Interviewer: The target is a YjbQ family protein from the Terrabacteria group, possibly one domain of a longer chain, and the binder is a 93-residue minibinder.
Target sequence: MPAAATLITTSAREQIIDITREVQSLVAGMLDGAGIVCISVPHCTCAVYVNENESGLVADTISLIDRLTSGGWKHDLIDNNADSHLAATLIGSSVVLPVIDGGIELGTWQRIMLVELDGPRQRRISVTAVGDAAAGGL
Starting binder sequence: QLPALTEEQQDDPNVGYVEVLVAEELGITVAELLAKRRQVIAEAAAQGPDALARALRLNKERRAQNGRLPGESDEEWRARQVRNYRRFLRAVQ

Structure prediction before any mutation:
């Protein structure tokens, strides 16, 4: 199964970044024809989702996450990032999308969004595809 | 200039750029910094529930300030993080 990874640097405690271009670039050349791709962030305090990259909606997403994860948490007795862990659990650490003609099929307004929940950090994005690998094994 | 994270540090959810740069500036290891951070919470717990609640709030407030402020240079950001960590590490003393 073709696979690739890249690193994204984040600059804020919470930050949502459109990573669609980066992921499409990684997927290019992975499959000969149709298939699926799994886009994953192998981190406990980072997440990924697919929705619209509109600044108000991005701000609302952060506000919603903050409201849902506020509180006194037992994990904060040994660490300080329970809210980040819980947010990552609620959003999810991977998305699965169709690949058609070597590209990820997205609706007009769909973007692949990285959610930094405990930055600033360097975050790994992993991409694994299932389908017919591109000719030549590149 | 952002500090380099080792592969092990990139996997540790308690270690970000702030922990690495603060440990460097204080002349200690990241493991020692995290131990000092945990010690603040443990000491506050020993003092009672009000002290514990205050220490937990201060730790969360410090973390909320980890990002750069608008217009802040690398040097200003680093200095602010060291000051914030020193303030927190002394919170129960």
């Amino acid at each position: 199964m073709p696979a690739a990874a890249t690193l994204i640097t984040t600059s804020a405690r919470e930050q949502i970044i459109d990573i669609t271009r980066e992921v499409q670039s990684l997927v290019a050349g992975m499959l000969d024809g149709a298939g699926i791709v799994c886009i994953s962030v192998p981190h406990c305090t980072c997440a990924v989702y697919v929705n619209e990259n509109e600044s108000g909606l991005v701000a609302d997403t952060i506000s919603l996450i903050d409201r849902l994860t506020s509180g006194g948490w037992k994990h904060d007795l040994i660490d300080n990032n329970a809210d980040s862990h819980l947010a990552a659990t609620l959003i999810g650490s991977s998305v699965v999308l169709p690949v058609i003609d070597g590209g990820i099929e997205l609706g007009t307004w769909q973007r692949i969004m990285l959610v930094e929940l405990d930055g600033p950090r360097q975050r790994r994005i992993s991409v694994t595809a299932v389908g017919d690998a591109a000719a030549g094994g590149l | 200039q952002l500090p380099a994270l080792t592969e092990e540090q990139q996997d540790d959810p308690n270690v970000g750029y702030v922990e690495v740069l603060v440990a460097e500036e204080l002349g200690i290891t990241v493991a020692e910094l995290l131990a000092k951070r945990r010690q603040v919470i443990a000491e506050a717990a020993a003092q009672g529930p009000d002290a514990l609640a205050r220490a937990l709030r201060l730790n969360k407030e410090r973390r909320a300030q980890n990002g750069r402020l608008p217009g802040e240079s690398d040097e200003e950001w680093r200095a602010r993080q060291v000051r914030n960590y020193r303030r927190f590490l002394r919170a129960v003393q």
How does the starting design sit on the target?

Designer: All the structures here are computed, and each verdict on binding is also a calculation, drawn from how a structure prediction model rates the interface; nothing is measured. In the starting model, two parts of the binder do most of the work. The first is the stretch from Gln10 to Val18, a helix end, a loop and the start of the next helix. It lies along the target's Pro120, Arg121 and Gln122, with Asn14 reaching the target's Asp79. The second is a pair of helices. Binder Arg38 pairs with target Asp79, Ile41 and Leu52 rest on target Leu77, and Arg63 forms salt bridges with target Asp83 and Asp118. Each variant is compared with the baseline, meaning the best design so far.

Interviewer: Take Asn14Phe first. What does the asparagine do, and what happens without it?

Designer: Asn14 sits in the loop, where it hydrogen-bonds to target Asp79 and lies against it. The mutation is predicted to diminish binding, so the baseline stays as it is. Phe14 touches target His75 and Asp79, but the hydrogen bond is gone, and binder Arg38 also loses its salt bridge with Asp79. A likely reason is that a greasy ring cannot satisfy a charged aspartate.

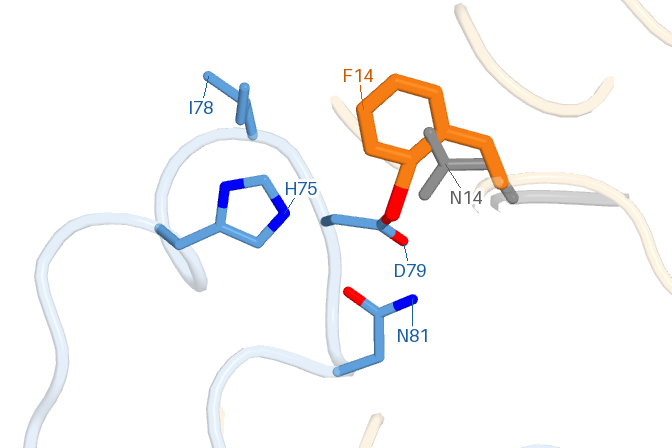
Asn14Phe, with the old side chain in gray, the new one in orange and the target's His75, Ile78, Asp79 and Asn81 in blue. In every panel, a dashed line is a polar contact in that particular model; some don't hold up in repeat predictions, and the text doesn't count them.

Interviewer: Next door is Pro13Lys, which puts a positive charge near that same aspartate.

Designer: Pro13 touches target His85, and its backbone hydrogen-bonds to target Asn81 and Arg121. Replacing it is predicted to be damaging, and the proline is kept. Lys13 does gain a salt bridge with target Asp79 and a hydrogen bond to target His75, while still touching His85. Both backbone hydrogen bonds disappear, though, and their loss may outweigh the new charge pairing.

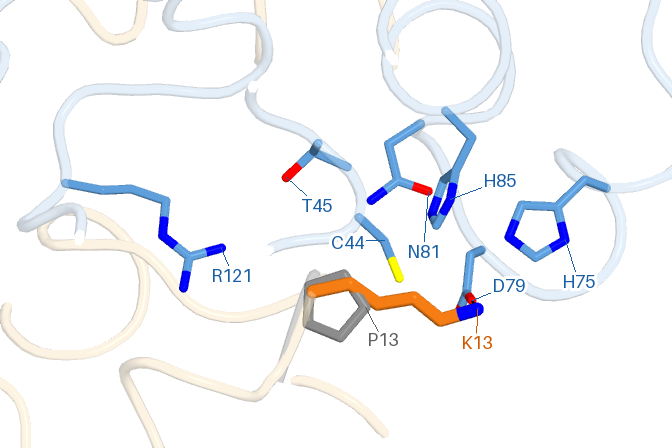
Pro13Lys beside the target's Cys44, Thr45, His75, Asp79, Asn81, His85 and Arg121.

Interviewer: What about Arg37Ala, on the third helix?

Designer: Arg37 only grazes target Asp79 and Asn80. Trimming it to alanine is predicted to be tolerated, with binding about level, so the baseline does not change. Ala37 makes no lasting contact with the target. Probably little is lost because the arginine was contributing little.

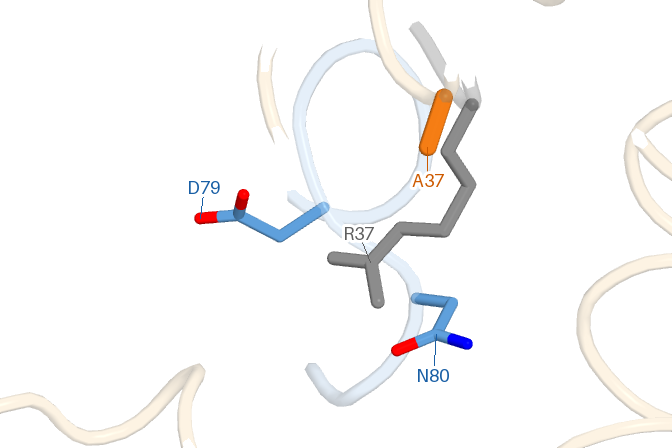
Arg37Ala, with the target's Asp79 and Asn80 nearby.

Interviewer: And its neighbor, in Arg38Met?

Designer: Arg38 is far more engaged: it forms a salt bridge with target Asp79 and hydrogen-bonds to the backbone of target Ile78. This variant is predicted to be harmful and is not carried forward. Met38 still lies against Ile78 but has no charge to offer Asp79, which is the likely cost. Binder Tyr17 also loses its backbone hydrogen bond with target Pro120 in this model.

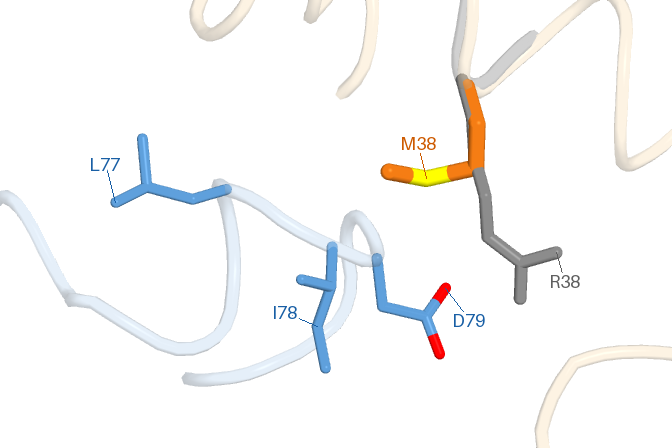
Arg38Met at the target's Leu77, Ile78 and Asp79.

Interviewer: Tyr17Asn changes an aromatic residue. What is it touching?

Designer: Tyr17, at the start of the second helix, covers target Pro120, Arg121 and Gln122, and its backbone hydrogen-bonds with Pro120. The prediction is that asparagine diminishes binding, so tyrosine stays. Asn17 keeps the backbone bond but reaches only Pro120. The smaller side chain, with no ring, probably leaves too much of this surface uncovered.

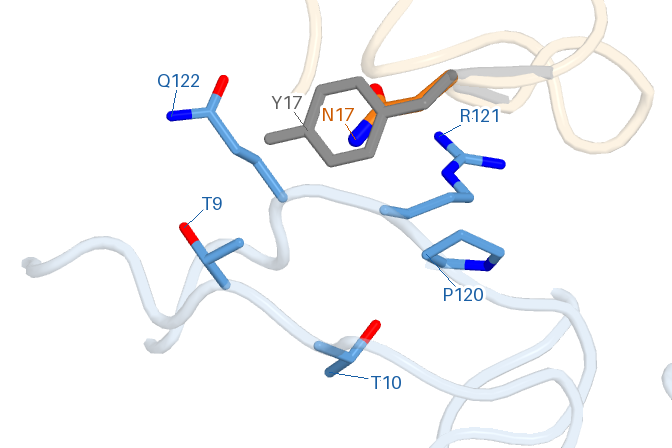
Tyr17Asn against the target's Thr9, Thr10, Pro120, Arg121 and Gln122.

Interviewer: Back to the loop for Pro13Val. This one stays hydrophobic.

Designer: The proline's contacts are as before: target His85 through its side chain, target Asn81 and Arg121 through its backbone. Valine, too, is predicted to be damaging here, and the baseline keeps Pro13. Val13 holds the backbone bond to Arg121 and touches target Cys44, but it loses His85 and the backbone bond to Asn81. That last loss is shared with the lysine variant, so it may be what matters at this position.

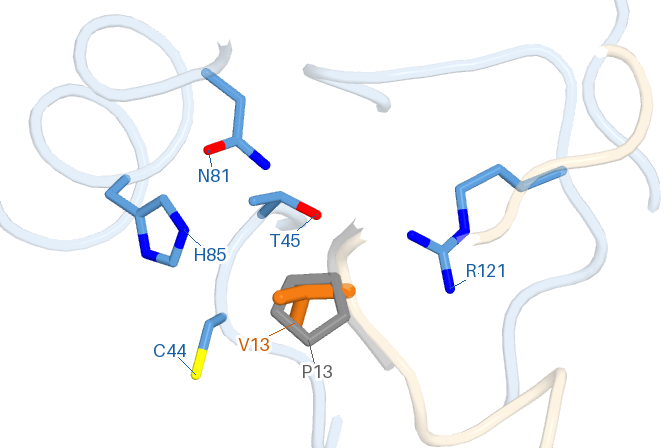
Pro13Val near the target's Cys44, Thr45, Asn81, His85 and Arg121.

Interviewer: Val18Pro puts a proline near the start of a helix. What is the valine doing there?

Designer: Val18 rests on target Pro120. The change is predicted to boost binding, and Pro18 becomes part of the baseline. It makes the same contact with Pro120 as valine did, so the direct contact doesn't explain the gain. Elsewhere, binder Leu5 gains a backbone hydrogen bond to target Gln122, and Lys60 a salt bridge with target Asp76. One possibility is that proline, a rigid residue, steadies the start of the helix.

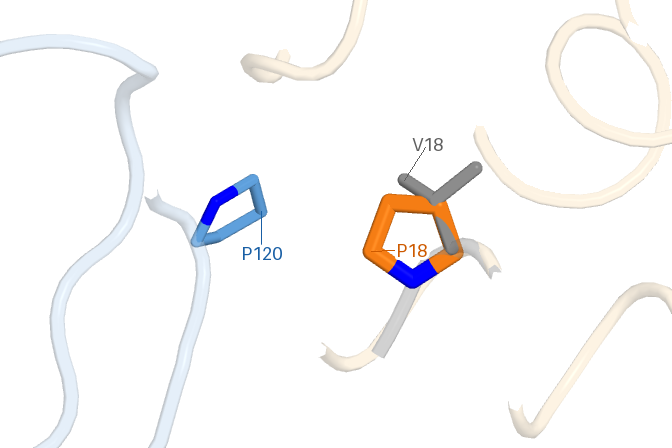
Val18Pro at the target's Pro120.

Interviewer: With Pro18 in place, consider Ile41Lys, a charge in place of a greasy side chain.

Designer: Ile41 lies against target Leu77. Lysine is predicted to be harmless, neither better nor worse to any clear degree, and isoleucine remains in the baseline. Lys41 hydrogen-bonds to the backbone of target Asp76, Ile78 and Asp79. Meanwhile binder Arg38 loses its salt bridge with Asp79 and its bond to Ile78, so the new polar contacts seem to be offset by lost ones.

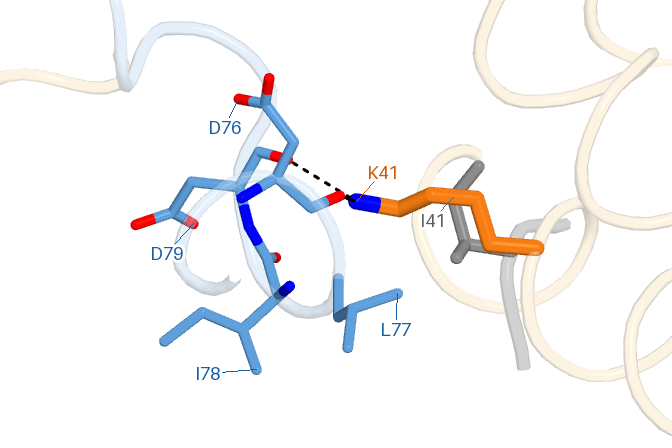
Ile41Lys with the target's Asp76, Leu77, Ile78 and Asp79.

Interviewer: Position 37 again, now as Arg37Gln.

Designer: The arginine still makes only light contact with target Asp79 and Asn80. Glutamine is nevertheless predicted to be harmful, and Arg37 stays. Gln37 actually gains a hydrogen bond to Asn80, so the contacts don't account for the result, especially as alanine is tolerated at the same spot.

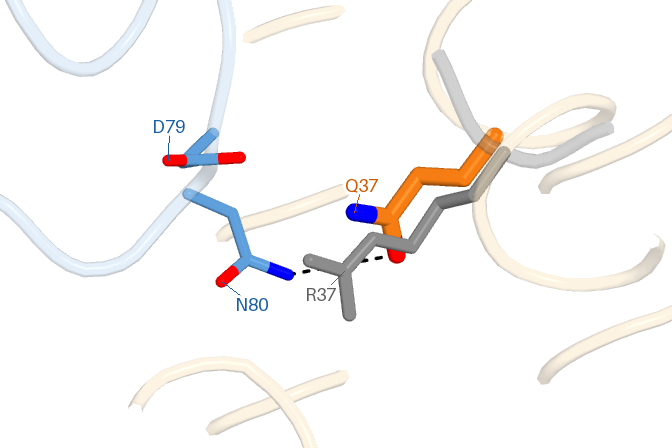
Arg37Gln beside the target's Asp79 and Asn80.

Interviewer: Does a larger side chain help at the loop position in Asn66Tyr?

Designer: Asn66 lightly brushes target Gly119 and Pro120. The tyrosine is predicted to diminish binding, and the baseline is unchanged. Tyr66 adds only a faint touch on target Asn80, while binder Asn59 loses its own contact with that residue. The bulky ring may be crowding its surroundings, but the contacts give only thin support for that.

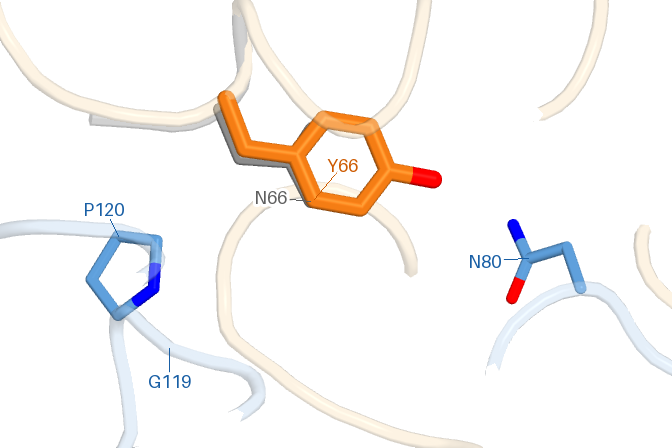
Asn66Tyr at the target's Asn80, Gly119 and Pro120.

Interviewer: Gly16Thr adds a side chain where there was none.

Designer: Gly16, in the loop just before Tyr17, comes only marginally close to target Pro120 and Arg121. Threonine is predicted to be advantageous, and Thr16 joins Pro18 in the baseline. It now lies against Arg121, although some hydrogen bonds nearby are lost, including the one from the backbone of binder Pro13 to Arg121. The likely benefit is the extra surface that a small side chain offers a residue glycine could hardly touch.

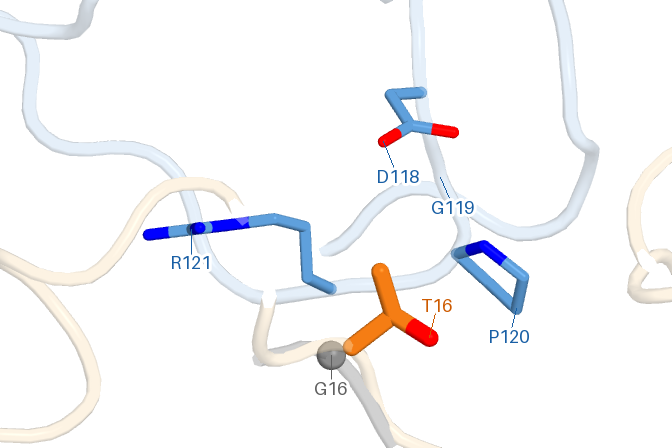
Gly16Thr near the target's Asp118, Gly119, Pro120 and Arg121.

Interviewer: Then Gln10Leu, which gives up a polar side chain on the first helix.

Designer: Gln10 hydrogen-bonds to target Gln122, and its backbone to target Arg121. Leucine is predicted to boost binding and is carried forward with Thr16 and Pro18. Leu10 rests on target Leu7 and Gln122, and its backbone bonds to target His43 as well as Arg121. Contact between two greasy side chains, binder Leu10 and target Leu7, is a plausible reason. Binder Glu7 also gains a salt bridge with target Arg124.

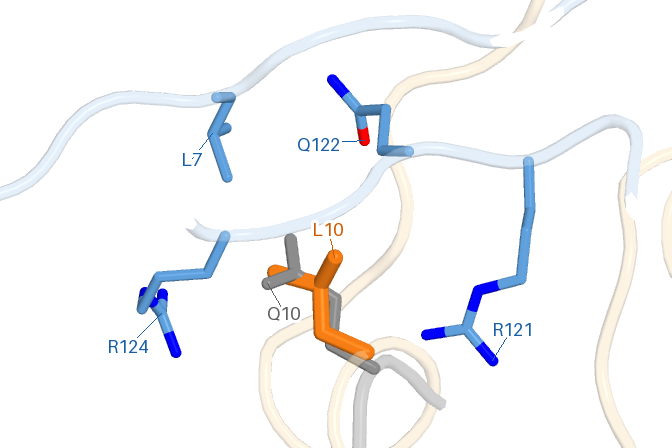
Gln10Leu with the target's Leu7, Arg121, Gln122 and Arg124.

Interviewer: Asn14Glu returns to the residue facing Asp79, this time keeping it polar.

Designer: In the current baseline, Asn14 hydrogen-bonds to target Asp79 and Asn81. Glutamate is predicted to be damaging, and asparagine stays. Glu14 keeps the bond to Asn81, but it sets a negative charge close to the negative Asp79. Repulsion is the natural inference.

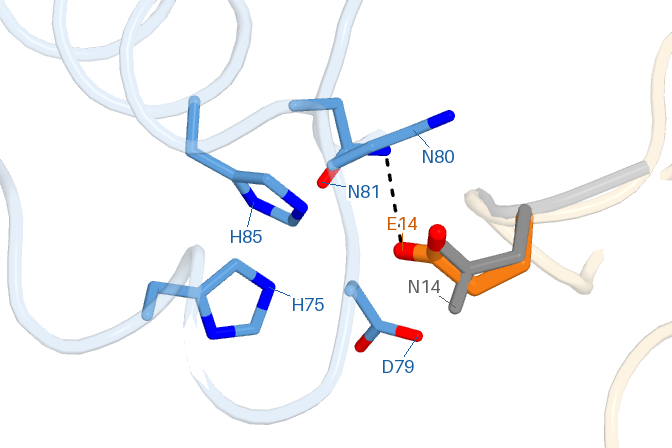
Asn14Glu facing the target's His75, Asp79, Asn80, Asn81 and His85.

Interviewer: What does Ala79Glu do, out on the last helix?

Designer: Binder Ala79 has no lasting contact with the target. The mutation is predicted to be tolerated, with no clear change, and alanine is retained. Glu79 doesn't reach the target either, which fits the flat result.

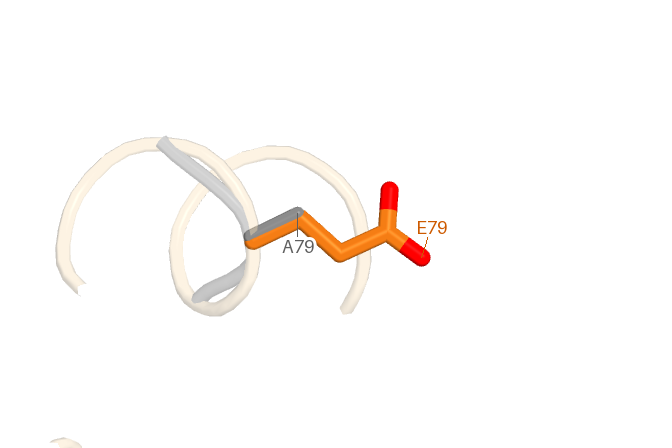
Ala79Glu, with no target residue close enough to be drawn.

Interviewer: Tyr17Glu would place a negative charge near the target's Arg121. Does that pay?

Designer: Tyr17 now touches target Thr9, Pro120 and Arg121, and keeps its backbone bond with Pro120. Glutamate is predicted to be harmful, so tyrosine holds its place. Glu17 keeps Pro120, Arg121 and the backbone bond but loses Thr9, and no salt bridge with Arg121 appears. As with asparagine, the missing aromatic bulk is the likely problem.

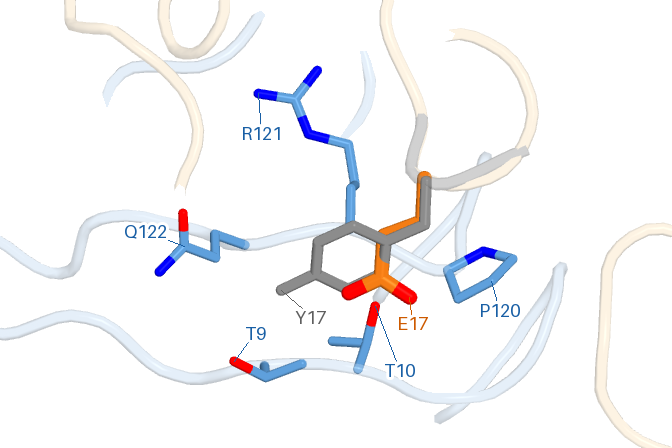
Tyr17Glu at the target's Thr9, Thr10, Pro120, Arg121 and Gln122.

Interviewer: And Arg86Leu, which removes a charge from the last helix?

Designer: Arg86 has no steady contact with the target. Losing it is predicted to be harmless, about even with the baseline, which keeps the arginine. Leu86 makes no contact either, so there is little at the interface to change.

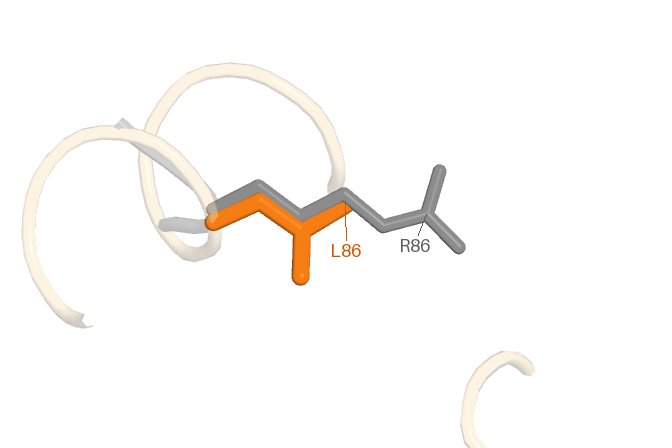
Arg86Leu, where no target residue lies near enough to be drawn.

Interviewer: Arg68Pro touches a backbone contact. What is at stake?

Designer: Arg68, in a loop, shares a backbone-to-backbone hydrogen bond with target Ser11. Proline is predicted to be tolerated, leaving binding about the same, and Arg68 is kept. Pro68 only skims Ser11 and the bond is gone, so that single bond probably carries little weight.

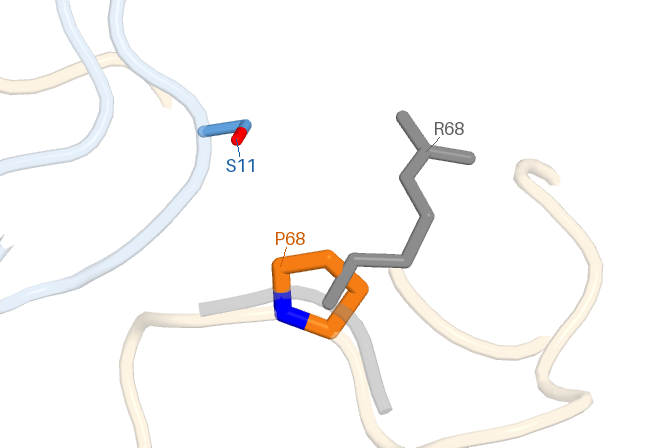
Arg68Pro beside the target's Ser11.

Interviewer: Where does that leave the design?

Designer: The overall best is the baseline with three mutations, Gln10Leu + Gly16Thr + Val18Pro. Together they are predicted to give a large improvement over the start, with a confidently modelled interface.
Final binder sequence: QLPALTEEQLDDPNVTYPEVLVAEELGITVAELLAKRRQVIAEAAAQGPDALARALRLNKERRAQNGRLPGESDEEWRARQVRNYRRFLRAVQ

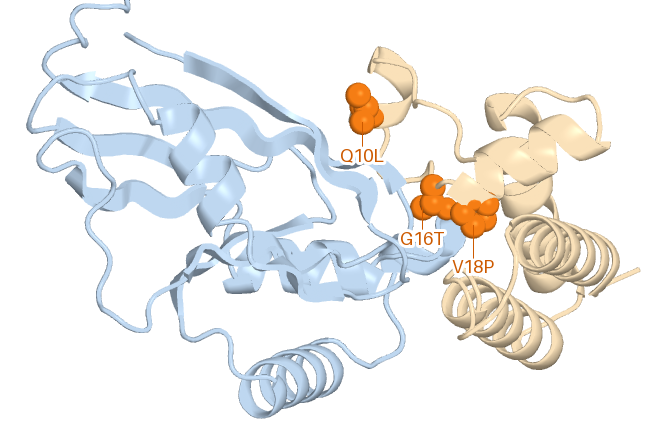
The whole final complex, with the target in pale blue, the binder in pale orange and the side chains that differ from the start as orange spheres.

Interviewer: So what does this target want from a binder?

Designer: The predictions favor a close fit along the target's Pro120 to Gln122 strip. Binder position 17 wants a large aromatic, since both asparagine and glutamate are predicted to cost binding. Position 10 favors a greasy side chain near target Leu7, position 16 a small side chain rather than none, and position 18 proline, though the reason there is unclear. Position 13 also favors proline, as neither lysine nor valine replaces it well.

Around target Asp79, the predictions favor a neutral polar residue at position 14 and a positive charge at position 38. They advise against a greasy ring or a negative charge at 14, and against an uncharged side chain at 38. Position 41 appears to accept either a greasy or a positive residue. Position 37 is less settled: alanine passes, glutamine does not. A bulky ring at 66 is best avoided, while 68, 79 and 86 seem to have room for change, judging from one mutation at each.